The target is thymidine kinase.

Target sequence: MAQLYFYYSAMNAGKSTSLLQSSYNYRERGMNTLVMTASIDDRYGKGKVASRIGIESDAQVFSSHDNLIEMITAAHQENHLSCVLVDECQFLSKEQVKQLTYIVDKIDIPVLCYGLRTDFQGELFSGSHYLLAWADKLVELKTICHCGRKANMVVRLDGEGKVMREGEQVAIGGNESYESVCRKHFREFIWD

Starting minibinder sequence: QSEIIKEILDILDEINDILDEIIEEIIEEAEGNPEYVDEYQEIIEELQEIQITLFQIMEILRRQ

Here is the predicted structure of the unmutated complex.
Amino acid sequence: MAQLYFYYSAMNAGKSTSLLQSSYNYRERGMNTLVMTASIDDRYGKGKVASRIGIESDAQVFSSHDNLIEMITAAHQENHLSCVLVDECQFLSKEQVKQLTYIVDKIDIPVLCYGLRTDFQGELFSGSHYLLAWADKLVELKTICHCGRKANMVVRLDGEGKVMREGEQVAIGGNESYESVCRKHFREFIWD
Amino acid sequence: QSEIIKEILDILDEINDILDEIIEEIIEEAEGNPEYVDEYQEIIEELQEIQITLFQIMEILRRQ
């Protein structure tokens, strides 16, 4: 039986590498994959994976109102899919997560979702909320805070390295960077 | 699916549990030695890539 996976991390950088390794593992066995990513930051253009390592692939781009059942079944009919990989899955809508469960349950294609759990203010993303609730497998990609403790949260840094307390959930362009921190330091930076 | 595949899946799952335990030990070492966090993070990332590969193999085997 196919399963729905949520690979989540407190840091963005390692997730794209893990997704691409997963796709490579299937393709090494002669199995086709479909890579999908959110259209929130469109700098790489339509159909390109927006990743920090700059990998060029034929990814399908989705927005929160796209019907993922239609997109995936069309790709599957054109070329049989052994797996669907979804990058930036935190941006999925509730309906889209439900559509991915349909792909798993009715079409029998495994779906591997990669993304963040919470934003830089500690709030859940919409897709992460429903993936935590409905995924068959939850896989934490672990990172370490600068203090050596397990990092569970993320902070956003401005161009001078200072922690930002306010801003849009999604930053589009700029000198911002992100750092994984433990909840104790997150509290000190954001809540205190 | 065959009993042999089920036994292999159980073994792979046990290996993933061992890797989780190793990663938790590395995190404990990092807490005691924060000046080496970057080195510990690299090791954790390598171990997790192995875990991800094992999960993919298990998924492929379940579909056999």

Every structure and outcome described here is a model's prediction of the interface, and none is a laboratory measurement.

The first variant makes the change R63A in the binder's second helix. Arg63 forms a salt bridge and a backbone hydrogen bond with the target's Asp108 and rests against its Pro110. From what the model says, R63A likely has no effect on binding. Alanine makes no lasting contact, so the salt bridge appears dispensable. The starting design remains the parent, the best design so far, on which each variant is built.

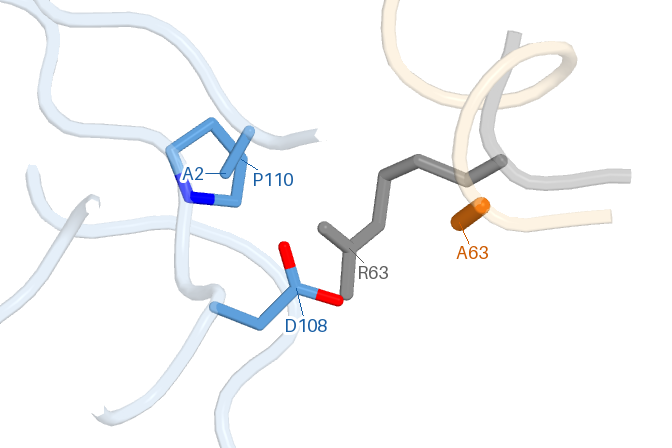
R63A near the target's Asp108 and Pro110, with the old side chain gray, the new one orange and target residues blue. The close-ups each come from a single predicted structure, whose polar contacts are dashed; the discussion ignores those that don't recur across predictions.

The next variant is I11E+E31Y+F55Q+Q56I. The binder's Ile11 has no stable contact, while Glu31 pairs with the target's Arg149 and bonds backbone to backbone with its Gly148. Phe55 lies against the target's Lys137 and Val139, and Gln56 hydrogen-bonds to its Tyr7 and touches Ser22. The predicted hold on the target is tighter, and this variant becomes the parent. Gln55 takes over the bond to Tyr7, and Ile56 settles against the target's Ser22, Asn25 and Tyr26. Tyr31 lies on Gly148 and Arg149, and Glu11 makes no contact. Swapping the polar and nonpolar roles at 55 and 56 may suit this surface, though no change is tested alone.

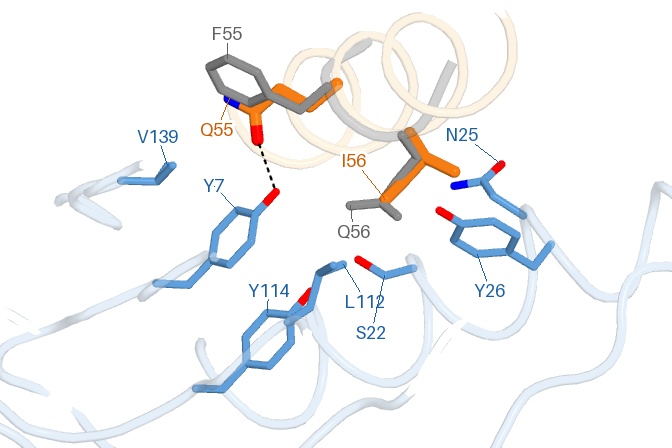
Q56I and F55Q with the target's Tyr7, Ser22, Asn25 and Tyr26.

I57V shortens a binder side chain that only grazes the target's Arg29. With I57V in place, predicted binding stays level, and the parent stands. Valine grazes the same residue, so the missing methyl group probably contributed little.

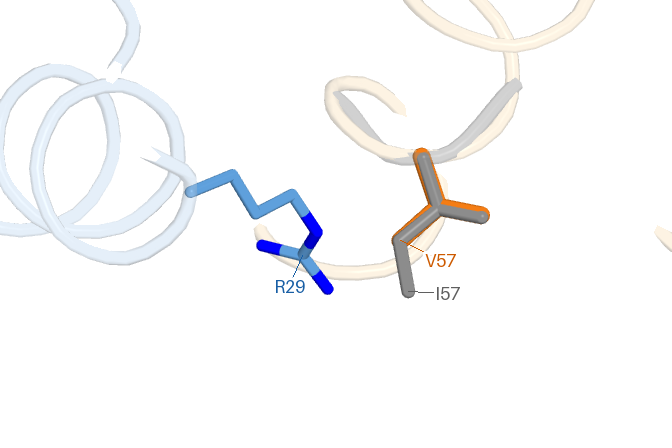
I57V beside the target's Arg29.

I56L reshapes the binder residue lying against the target's Ser22, Asn25 and Tyr26. Its computed effect on binding is neutral, and isoleucine stays. The binder shifts, bringing leucine onto the target's Cys83 and Leu85, while the binder's Asp20 loses its salt bridge to the target's Lys142. The gains and losses may roughly cancel.

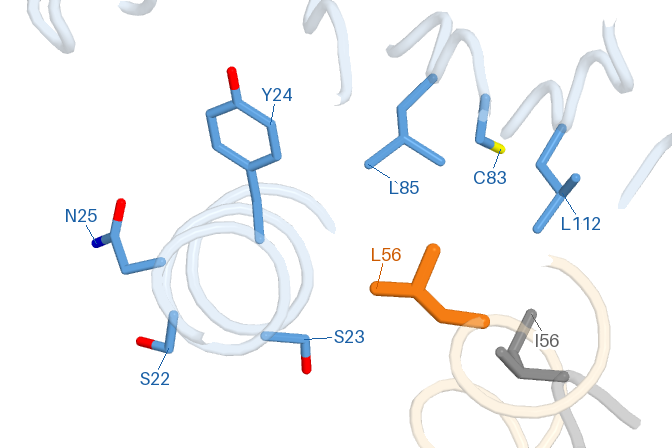
I56L among the target's Ser22, Asn25, Cys83 and Leu85.

Y31L replaces the first-helix tyrosine that rests on the target's Gly148 and Arg149. Against the parent, Y31L likely wins on binding, and it is carried forward. Leucine keeps the contact with Arg149, and the backbone bond to Gly148 returns. The binder also shifts, so that its Ile52 meets the target's Tyr114 and Leu141 and its Gln55 bonds to the target's Tyr5. The benefit may come from this reseating as much as from leucine itself.

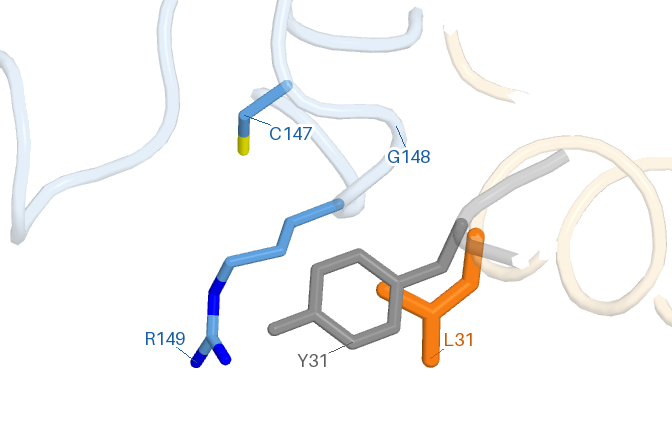
Y31L beside the target's Cys147, Gly148 and Arg149.

L31Y+G32E+T53E alters that same leucine, the contact-free Gly32, and Thr53, which brushes the target's Ser22 and Tyr26. The model suggests that binding is likely unchanged, so the parent is kept. Glu53 hydrogen-bonds to both target residues, Glu32 makes no contact, and Tyr31 retains the backbone bond to Gly148. That bond therefore does not require leucine, and the other changes could be masking a cost of tyrosine.

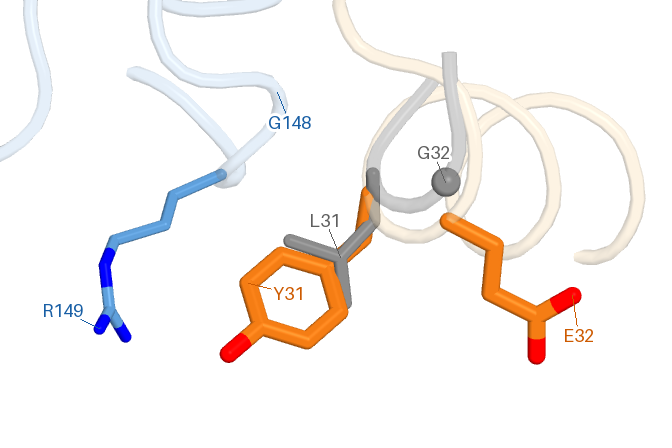
L31Y and G32E near the target's Gly148 and Arg149.

In I27L+G32E+R63Q, the outgoing Ile27 touches the target's Lys142, Gly32 touches nothing, and Arg63 engages the target's Ser82, Asp108 and Pro110. The modelled hold is tighter, making this the new parent. Leu27 reaches the target's Ile144 as well as Lys142, and Gln63 stays on Ser82 and Pro110 without the salt bridge. Glu32 again makes no contact, although glutamate generally favors a helix more than glycine does. Better nonpolar packing at 27 is a plausible cause, but the credit cannot be divided.

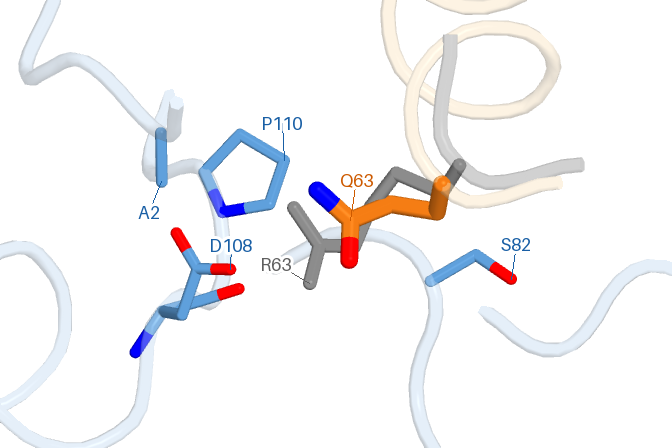
R63Q with the target's Ser82, Asp108 and Pro110.

V37Y enlarges a second-helix residue that sits on the target's Ile144. With tyrosine in place, binding is predicted to stay level, and valine is retained. The ring lies against the target's Cys145 and His146 instead, apparently trading one patch of the loop for another.

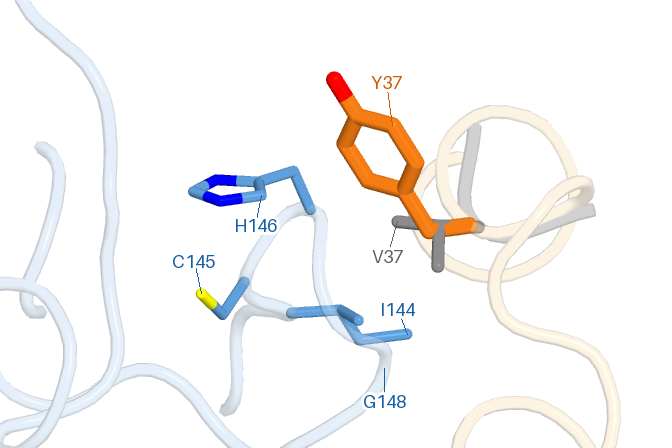
V37Y beside the target's Ile144, Cys145 and His146.

A30G+Q41I+Q48L changes binder residues along the same target loop. Ala30 touches Ile144, while Gln41 and Gln48 hydrogen-bond to the backbone of Ile144 and Lys142, respectively. The predicted effect on binding is strongly detrimental, and the variant is dropped. Ile41 lies on the target's Ile144 and Leu48 on its Met11 and Leu141, but neither side chain can hydrogen-bond, and Gly30 hardly reaches the loop. Leaving the target's backbone groups without partners is a likely cost, and glycine may also weaken the binder's helix.

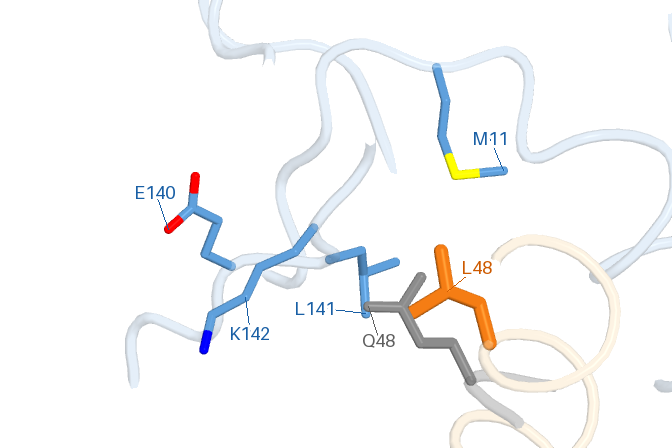
Q48L with the target's Met11, Leu141 and Lys142.

Q63S shortens the binder residue resting on the target's Ser82 and Pro110. Against the parent, it likely ties on binding and is not adopted. Serine gives up Pro110 but hydrogen-bonds to Ser82, which again suggests a tolerant position.

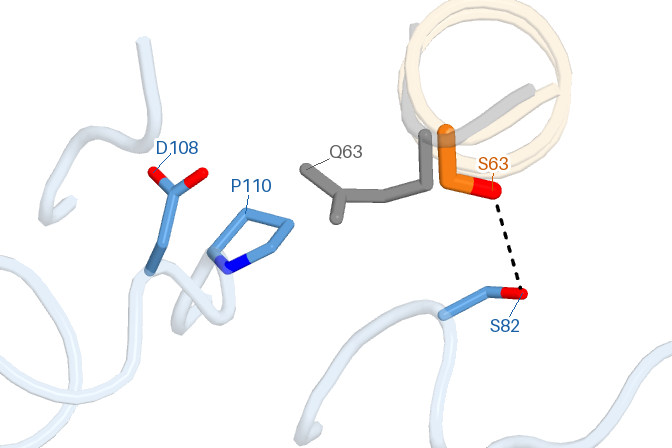
Q63S near the target's Ser82 and Pro110.

E3P+Q55N+I60V alters the contact-free Glu3 along with Gln55, which bonds to the target's Tyr5 and touches its Tyr7, and Ile60, which lies among its Tyr26, Met31, Thr33 and Ser82. According to the model, these changes likely diminish binding, and the parent stands. Asn55 bonds to Tyr7 but loses Tyr5, Val60 keeps only Met31 and Ser82, and Pro3 makes no contact. The shorter side chains probably reach too little of the surface.

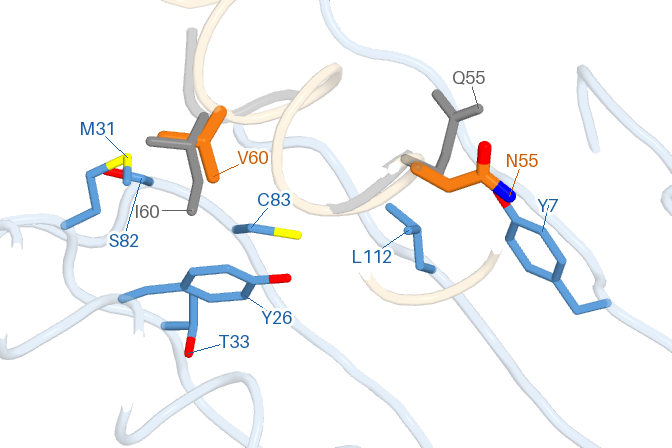
I60V and Q55N with the target's Tyr7, Tyr26, Met31, Thr33 and Ser82.

L27I+Q55P+E59D removes Leu27 from the target's Lys142 and Ile144, and replaces Gln55 and Glu59, both hydrogen-bonded to its Tyr5. The computed hold is much looser, so the variant is discarded. Ile27 exchanges Ile144 for the target's Lys150, Pro55 touches only Tyr7, and Asp59 keeps the glutamate's contacts. Proline is a natural suspect, since it loses the bond to Tyr5 and tends to distort a helix, but it is not tested alone.

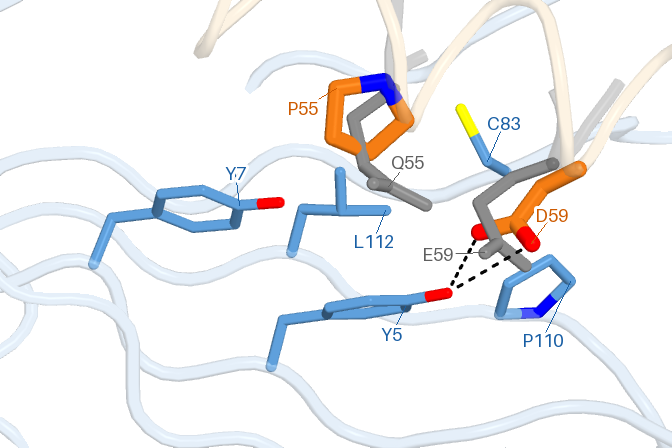
E59D and Q55P with the target's Tyr5, Tyr7 and Pro110.

L27F+V37L+Q55N enlarges Leu27 and Val37, both on the target's Ile144, and shortens Gln55, a partner of its Tyr5. With these in place, predicted binding falls sharply, and the parent is kept. Phe27 spreads across the target's loop from Lys142 to Lys150, Leu37 moves to its His146 and Gly148, and Asn55 again bonds to Tyr7 instead. The binder's Ile23 and Glu24 lose Lys142, and its Ala30 loses Ile144. The ring may be crowding out its neighbors, compounding the loss at Tyr5.

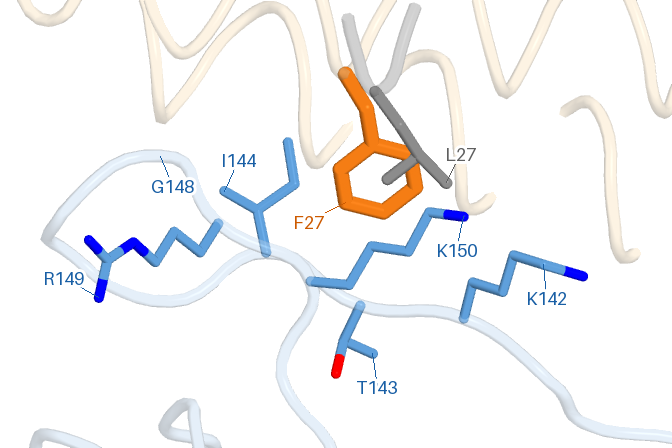
L27F with the target's Lys142, Ile144, Arg149 and Lys150.

A30I+Q41M+I56V+E59Q changes Ala30 and Gln41 at the target's Ile144, Ile56 on its Tyr26 and Leu85, and Glu59 at its Tyr5 and Pro110. The modelled effect on binding is highly unfavorable, and none is kept. Met41 loses the backbone hydrogen bond and Val56 loses Leu85, whereas Gln59 preserves its contacts. Ile30 reaches the target's Gly148, but the binder's Leu31 no longer bonds to it. Extra bulk at 30 may push the loop away just as its hydrogen bond from 41 disappears.

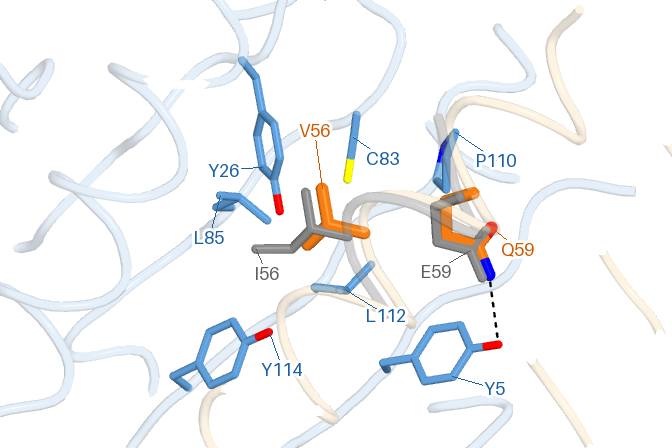
E59Q and I56V with the target's Tyr5, Tyr26, Leu85 and Pro110.

In I44T+Q48D+E49V, the outgoing Ile44 lies on the target's Lys142 and Ile144, Gln48 bonds to the Lys142 backbone, and Glu49 skims the target's Lys15. Against the parent, the variant likely loses on binding and is set aside. Thr44 loses Ile144, Asp48 touches only the target's Leu141, and Val49 meets its Ser18. Aspartate is shorter than glutamine and lacks its hydrogen-bond donor, which may explain part of the decline.

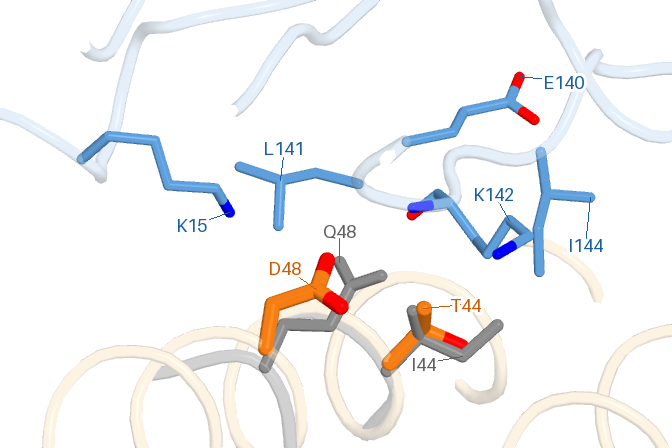
Q48D and I44T with the target's Leu141, Lys142 and Ile144.

P34A changes a proline in the binder's connecting loop that makes only glancing contact with the target's His146, Cys147 and Gly148. The model indicates that it likely leaves binding unchanged, and proline stays. Alanine rests on Cys147, apparently too small a gain to matter.

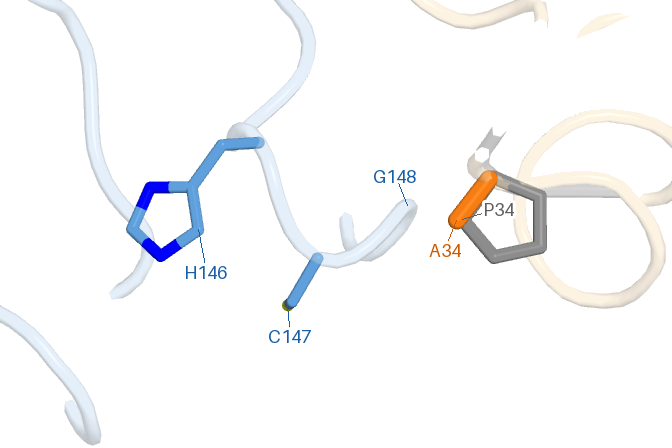
P34A beside the target's His146, Cys147 and Gly148.

The best design overall is thus the parent established by I27L+G32E+R63Q. It differs from the start by I11E+I27L+E31L+G32E+F55Q+Q56I+R63Q and is predicted to bind far better, with a confidently modelled interface.

Final sequence: QSEIIKEILDELDEINDILDEIIEEILEEALENPEYVDEYQEIIEELQEIQITLQIIMEILRQQ

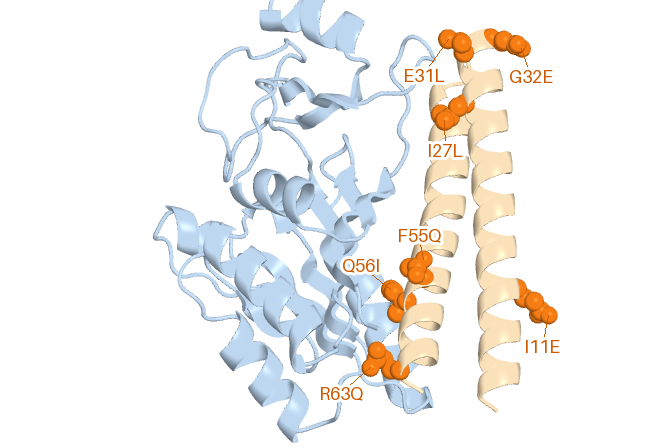
The final complex, with the target pale blue, the binder pale orange and side chains that differ from the start as orange spheres.

The predictions favor a binder that engages two regions of this target. At the target's loop from Leu141 to Lys150, they favor binder glutamines at 41 and 48 to bond with the backbone, a small alanine at 30, and aliphatic side chains at 27, 31 and 44. At the target's strands and neighboring helix, they favor Gln55 and Glu59 bonding to Tyr5, with full-sized nonpolar residues at 52, 56 and 60 covering Tyr114, Leu85, Tyr26 and Met31. Binder positions 34, 37, 57 and 63 tolerate the single changes tried, and the salt bridge to the target's Asp108 seems unnecessary.

The predictions argue against replacing the glutamines at 41 and 48, shortening the side chains at 44, 55, 56 or 60, adding bulk at 27 or 30, and placing glycine or proline within a contacting helix. Each of these warnings rests on combined changes, so the overall pattern is firmer than the verdict on any one residue.